# Designing a minibinder against a DUF3024 domain-containing protein

The target is a DUF3024 domain-containing protein from Chitinophagaceae.

Target sequence: MCCGKSWVSHRYEQENLNECPFLFLQSMAFTSEQIDSITTLMDVYIAARRPPEHMRAQLDLGWRFDGLSLFIFEIRPQWNDHSVILHHDFAKATWVESKKQWNIYWHRASGKWQVYEPLQWAGNLQRFLLEVTKDPHHCFRG

Starting binder: QDEDDSFFDLEESLEIFLLFMFKNPDDSYELGEKLLIMILKNSDPDEREEIIKRVKSALKKQGKDHPKFIDRIDKVIQ

Computed backbone of the complex, before any changes:
């Protein structure tokens, strides 16, 4: 990505973003330092929360960015076709720059994302992760 | 809820670090080290020795104070 530039790139270079030696700031996206910090925290968190190795073929955990949203998901083979691997997003946090906060959502059975009423937002990602871990209302993994 | 305007929270990051360290085998702690470096980098320099002391004490209490990792912790802020 081009360091220090606003990312206003044309769409033709999407492949180059994946292979580019520099990190691009996507439109209202995180800085490279923020990305590194978030990635380190999330990798540690997932490693701490993954099931034991012998169970991971049946159930594992992952995380991803999508824009300013961060998702945590379960990884499972499809029950009737184990060659198909399913990701089930169960927790979401979206950064809102104007408020300097992460808005927190859980995934309803209907497929809709619902505001997590017990803790609708947090100023830092760590608070969100600890709430997901506790899951005191059984909303995330219930 | 009171906002913590910091993008980073020291105490909650330490809690996540310790969750990782308590669960994982000794030979997988490179990732934990990355998070500890991030925690120390985001703390005041005059607090770093106390943070390291807290980490060592917590690891020792849980039997996770492995010599190679303790040695690496001591080298993190040189």
């Amino acid at each position: 990505m081009c360091c220090g530039k606003s990312w206003v790139s044309h769409r033709y270079e999407q492949e180059n973003l994946n292979e580019c030696p520099f990190l691009f700031l996507q439109s209202m996206a995180f800085t490279s330092e923020q990305i590194d910090s978030i990635t380190t925290l999330m990798d540690v968190y997932i490693a701490a929360r993954r099931p034991p190795e012998h169970m991971r073929a049946q159930l594992d955990l992952g995380w991803r960015f999508d824009g300013l949203s961060l998702f945590i998901f379960e990884i499972r083979p499809q029950w009737n076709d184990h060659s198909v691997i399913l990701h089930h997003d169960f927790a979401k946090a979206t950064w809102v720059e104007s408020k300097k906060q992460w808005n927190i959502y859980w995934h309803r059975a209907s497929g809709k994302w619902q505001v997590y009423e017990p803790l609708q937002w947090a100023g830092n990602l760590q608070r969100f992760l600890l709430e997901v871990t506790k899951d005191p209302h059984h909303c995330f993994r219930g | 809820q009171d906002e913590d305007d910091s993008f980073f929270d020291l105490e909650e990051s330490l809690e996540i670090f310790l969750l990782f360290m308590f669960k994982n085998p000794d030979d997988s702690y490179e990732l934990g080290e990355k998070l500890l470096i991030m925690i120390l980098k985001n703390s005041d320099p005059d607090e770093r020795e106390e943070i390291i002391k807290r980490v060592k004490s917590a690891l020792k209490k849980q039997g996770k104070d492995h010599p190679k990792f303790i040695d690496r912790i001591d080298k993190v802020i040189q």

Every structure here is computed, and every statement about binding rests on a prediction rather than a measurement.

## What does tryptophan in place of Leu31 do?

The variant ranks far worse than the starting design, our first baseline. Leu31, in the binder's second helix, packs against the target's Asp43 and Val44. Tryptophan keeps both contacts and reaches Ala47, but the binder's Ile16 loses the target's Leu41, suggesting that the bulky ring disturbs nearby packing.

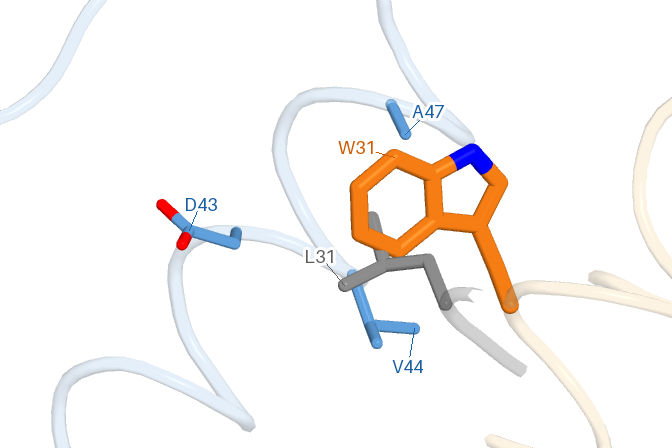
Tryptophan (orange) in place of Leu31 (gray), with the target's Asp43, Val44 and Ala47 (blue). Only one of the repeated predictions is pictured each time, with dashes for its possible hydrogen bonds; a bond that most other predictions lack is treated as absent in the text.

## How does glutamate in place of Phe8 fare?

It is expected to be a stronger binder and becomes the baseline. Phe8, in the first helix, only grazes the target's Asn124 and Gln126. Glutamate makes no lasting contact, and the binder's Phe7 loses the target's Gln34, Ile38 and Trp102. The contacts do not explain the gain.

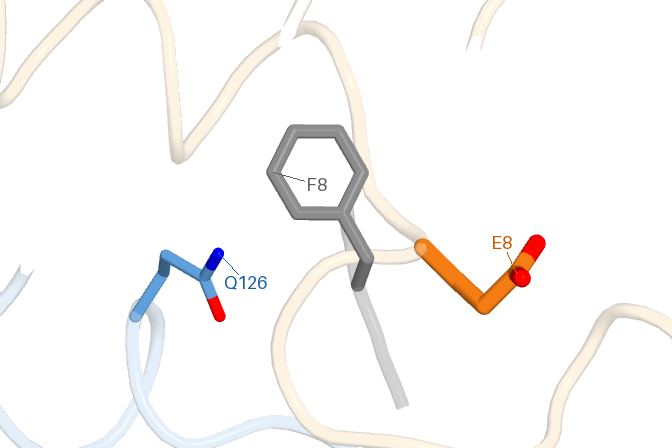
Glutamate in place of Phe8, with the target's Gln126.

## What happens with lysine in place of Leu35?

This variant ranks far worse, and its position on the target cannot be reliably modelled. Leu35, in the second helix, rests on the target's Leu41 and Val44. Burying a charge against such hydrophobic side chains is probably too costly.

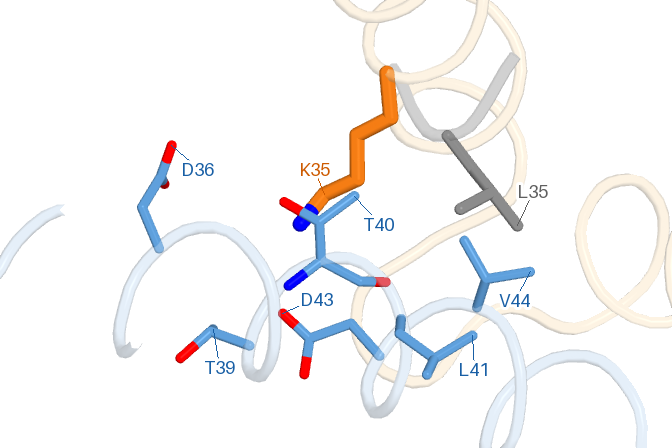
Lysine in place of Leu35, overlaid on the baseline's pose, with the target's Asp36, Thr39, Thr40, Leu41, Asp43 and Val44.

## What comes of aspartate in place of Glu12?

The ranking hardly moves, so the baseline stays. Glu12, in the first helix, hydrogen-bonds to the target's Asn124 and packs against Gln126, Arg127 and Leu130. The shorter aspartate keeps the packing and loses the hydrogen bond, while both it and the binder's Glu8 form salt bridges with Arg127. These changes may offset each other.

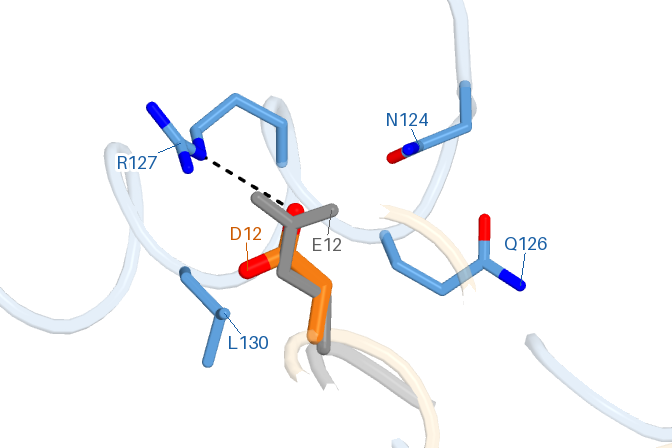
Aspartate in place of Glu12, with the target's Asn124, Gln126, Arg127 and Leu130.

## What about glutamine in place of Glu12?

It ranks about level with the baseline and is not kept. Glutamine preserves the hydrogen bond to the target's Asn124 and the packing against Arg127 and Leu130, losing only Gln126. A negative charge seems unnecessary here.

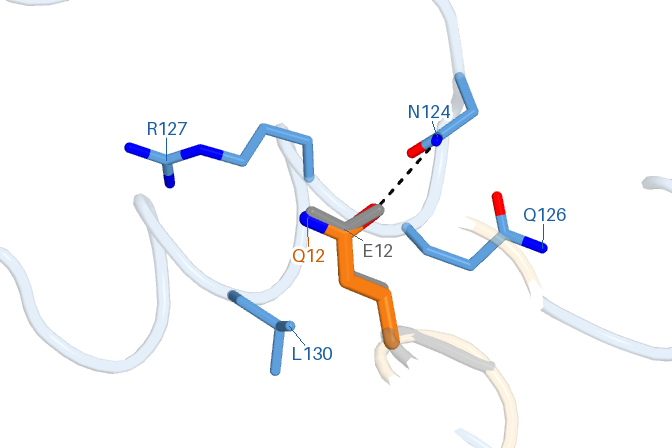
Glutamine in place of Glu12, with the target's Asn124, Gln126, Arg127 and Leu130.

## What does glutamate in place of Asp9 do?

The variant ranks better and takes over as the baseline. Both side chains pack against the target's Asn124 from the first helix, so the contacts offer no explanation. Glutamate generally suits a helix better than aspartate does, which may contribute.

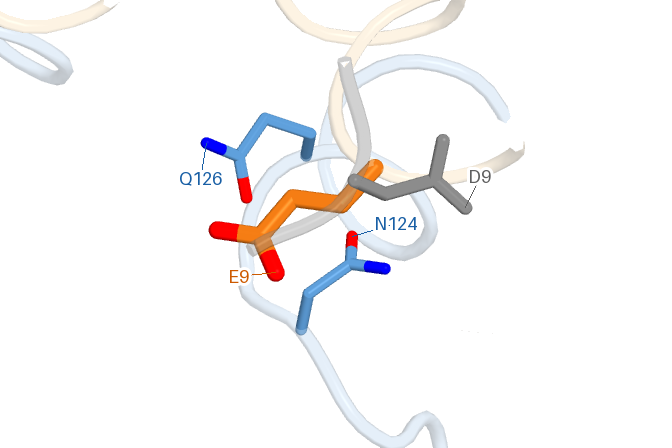
Glutamate in place of Asp9, with the target's Asn124 and Gln126.

## How does glycine in place of Lys23 fare?

A weaker binder is expected, and lysine stays. From the first helix, Lys23 packs against the target's Ala48 and hydrogen-bonds to the backbone of Ala48 and Arg50. Glycine has no side chain to do either job, and it may also loosen the helix.

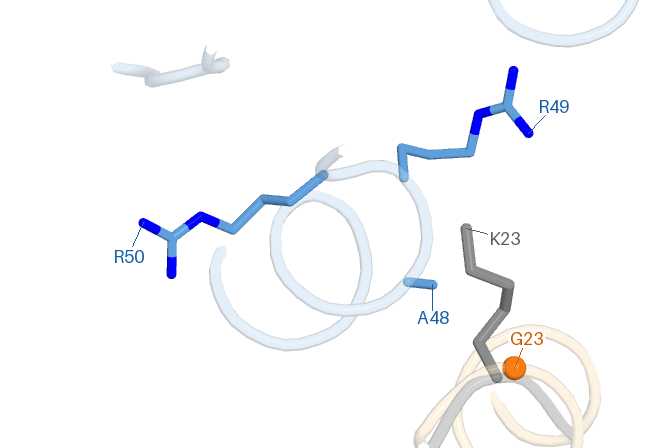
Glycine in place of Lys23, with the target's Ala48, Arg49 and Arg50.

## What comes of tyrosine in place of Glu12 with alanine in place of Leu31?

The pair ranks worse, and neither mutation is kept. Tyrosine retains the packing against the target's Gln126, Arg127 and Leu130 but gives up the hydrogen bond to Asn124. The small alanine loses the target's Asp43 and only brushes Val44. That thinner packing is a plausible cause, but the two effects cannot be separated.

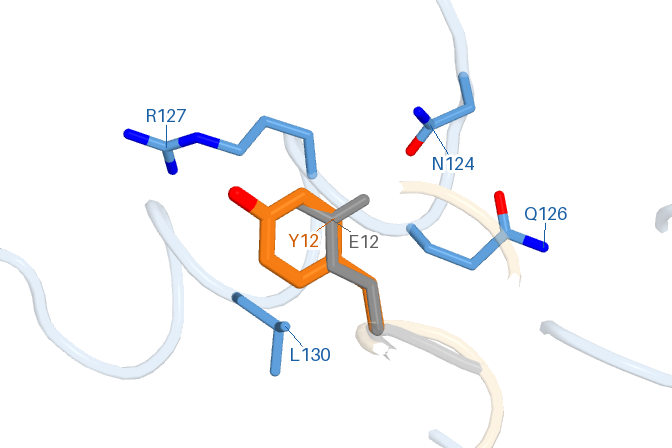
Tyrosine in place of Glu12, with the target's Asn124, Gln126, Arg127 and Leu130.

## What happens with lysine in place of Arg72?

Predicted binding is essentially unchanged, and the baseline stands. This position in the binder's fourth helix makes no persistent target contact with either side chain, and the mutation preserves its positive charge.

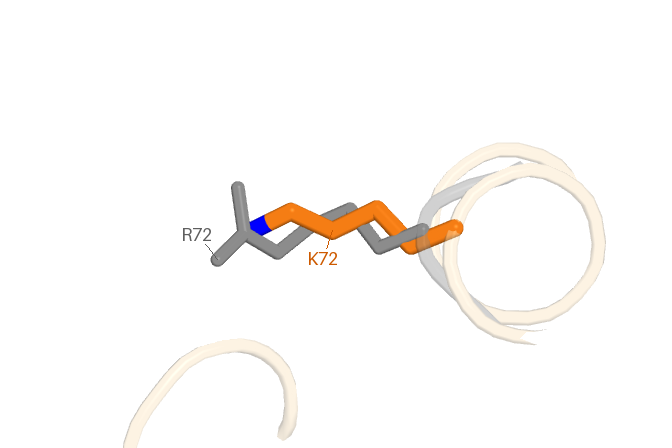
Lysine in place of Arg72, with no target residue near enough to show.

## What about histidine in place of Leu31?

It is expected to be a much weaker binder. Histidine still packs against the target's Asp43 and Val44. Elsewhere, the binder's Phe20 gains the target's Ala48, while Ile16 loses Tyr45. A flat, polar ring probably fits against Val44 less well than leucine, even with the same contact partners.

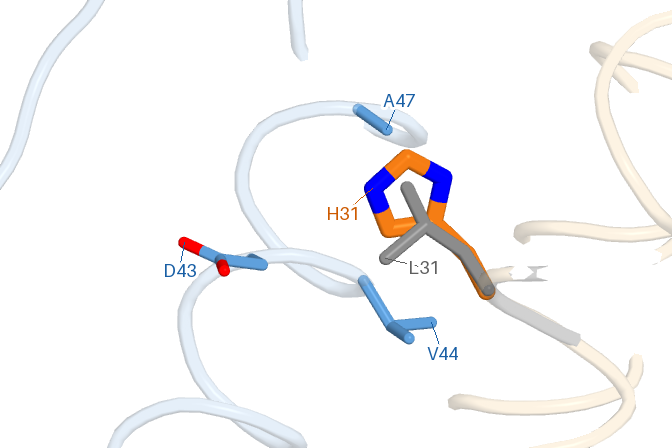
Histidine in place of Leu31, with the target's Asp43, Val44 and Ala47.

## How does glutamine in place of Glu12 fare with tyrosine in place of Phe20?

Together they rank much like the baseline, which is retained. Glutamine again keeps the target's Asn124, Arg127 and Leu130 and loses Gln126. In the first helix, tyrosine covers the target's Val44 and Ala47 just as phenylalanine does, so its added hydroxyl appears to be tolerated.

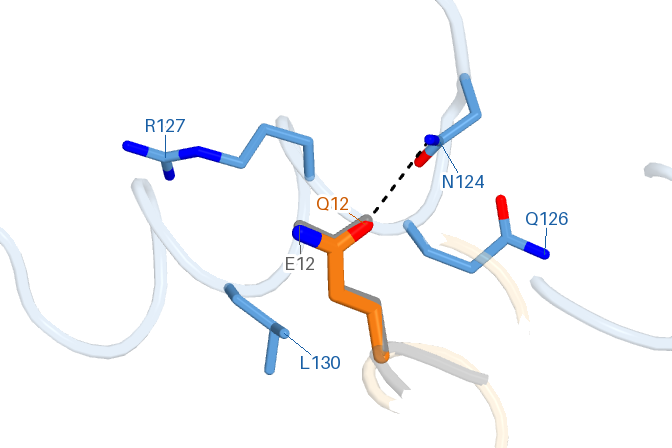
Glutamine in place of Glu12, with the target's Asn124, Gln126, Arg127 and Leu130.

## What does threonine in place of Leu31 do?

The variant ranks worse and is set aside. Threonine keeps contact with the target's Val44 but no longer reaches Asp43. Being shorter and more polar than leucine, it likely covers this surface less completely.

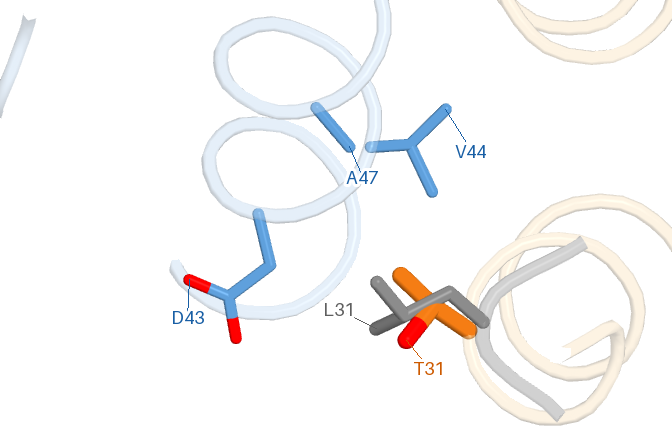
Threonine in place of Leu31, with the target's Asp43, Val44 and Ala47.

## What comes of glutamate in place of Leu31?

A far weaker binder is expected, so leucine remains. Glutamate loses the packing against the target's Asp43 and Val44 and brings a negative charge close to that of Asp43. The binder's Lys34 also loses the target's Thr40. Repulsion probably compounds the loss of hydrophobic contact.

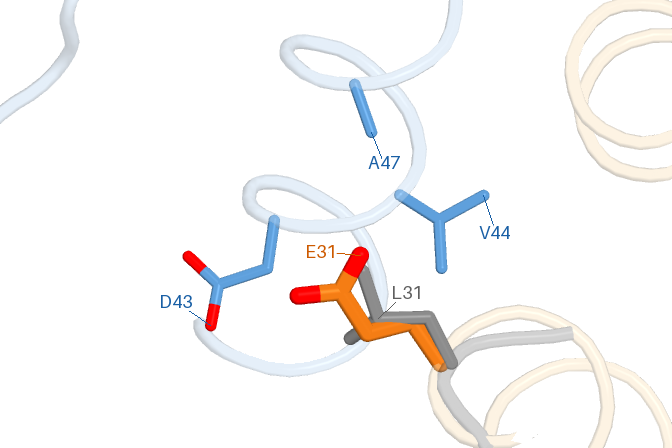
Glutamate in place of Leu31, with the target's Asp43, Val44 and Ala47.

## What happens with histidine in place of Phe20?

It ranks about the same and is not adopted. The smaller ring holds on to the target's Val44 but loses Ala47. That contact seems dispensable, and this position accepts histidine far more readily than the binder's position 31 does.

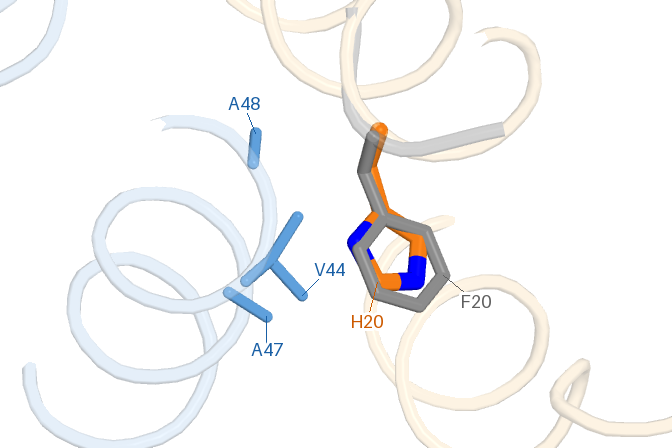
Histidine in place of Phe20, with the target's Val44, Ala47 and Ala48.

## What about isoleucine in place of Glu12 with tyrosine in place of Phe20?

This variant is expected to be a stronger binder, and both mutations enter the baseline. Isoleucine packs against the target's Gln126 and Leu130, giving up Asn124 and Arg127, while tyrosine keeps Val44 and Ala47.

Neighboring binder residues adjust too. Glu8 forms a salt bridge with the target's Arg127, Glu9 gains Gln126, Glu15 loses Leu130, and Ile16 trades Leu41 and Gln126 for Val44.

The earlier variant pairing Tyr20 with Gln12 brought no gain, which points to isoleucine, at least alongside Tyr20. Its hydrophobic side chain may suit the target's Leu130 better than a polar one.

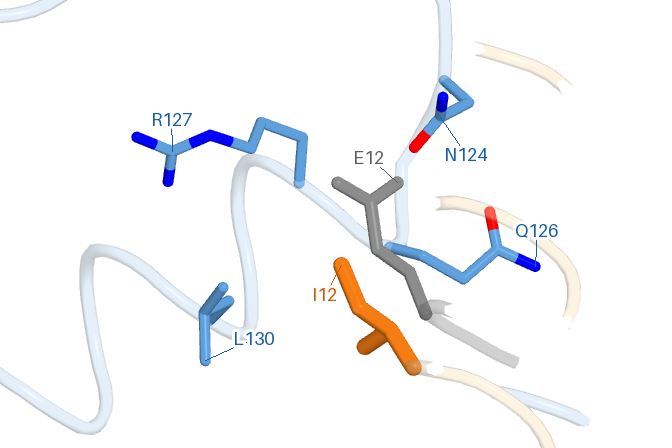
Isoleucine in place of Glu12, with the target's Asn124, Gln126, Arg127 and Leu130.

## How does leucine in place of Asp5 fare?

The ranking stays about where it was, and aspartate is kept. Early in the first helix, Asp5 has only a marginal contact with the target's Asn124. Leucine finds no regular partner, so there seems little to gain or lose.

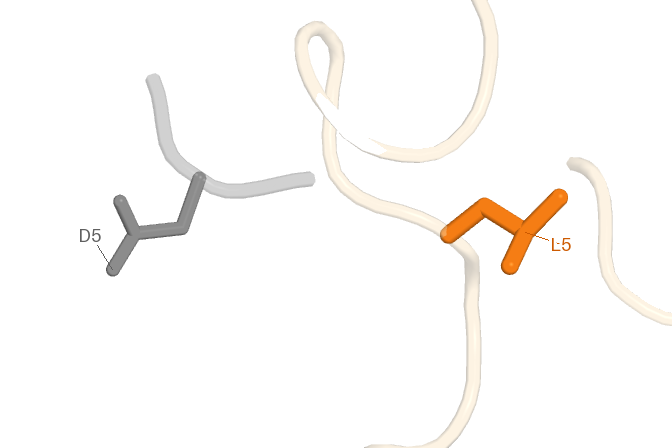
Leucine in place of Asp5, with the baseline overlaid on the variant's pose and no target residue near enough to show.

## What does valine in place of Ile51 do?

Expected binding is much the same, and the baseline holds. Neither side chain makes sustained contact with the target from the binder's third helix, so trimming one carbon here appears to matter little.

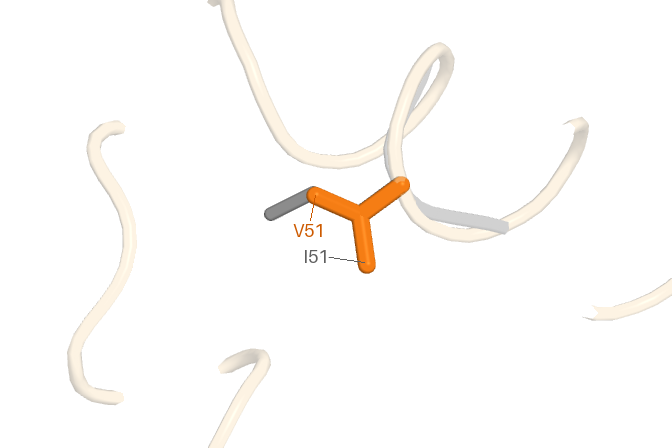
Valine in place of Ile51, with no target residue near enough to show.

## The final design and what the target wants

The best design carries glutamate in place of both Phe8 and Asp9, isoleucine in place of Glu12, and tyrosine in place of Phe20. It ranks far better than the start, and its interface is predicted with confidence.

Final binder: QDEDDSFEELEISLEIFLLYMFKNPDDSYELGEKLLIMILKNSDPDEREEIIKRVKSALKKQGKDHPKFIDRIDKVIQ

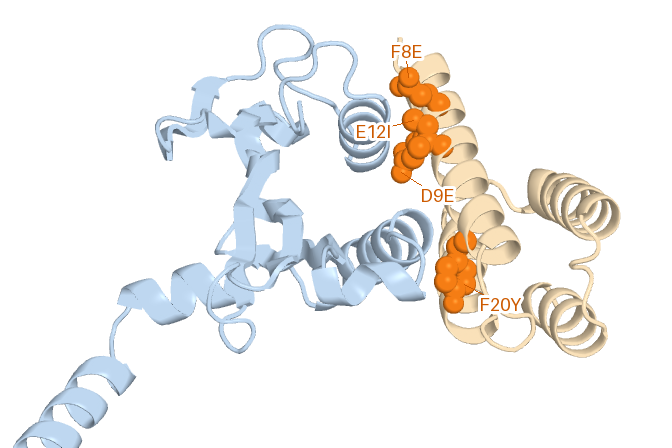
The final complex, with the target pale blue, the binder pale orange and the mutated side chains as orange spheres.

The predictions favor hydrophobic packing around the target's Val44, supplied by the binder's Ile16, Tyr20, Leu31 and Leu35. Leucine outranks every alternative tried at positions 31 and 35. Position 20 is more forgiving, accepting phenylalanine, tyrosine or histidine.

Near the target's Asn124, Gln126, Arg127 and Leu130, they favor glutamates at binder positions 8 and 9 and, with Tyr20 present, isoleucine at 12. They also favor keeping Lys23, which reaches the backbone of the target's Ala48. The binder's Ser13 hydrogen-bonds to Gln126, Leu19 packs against Ala48 and Arg49, and Met38 against Ser37, though these three, like Ile16, are untested by mutation.

The changes to avoid are a ring, a short polar side chain or a negative charge at binder position 31, a positive charge at 35, and removal of the side chain at 23.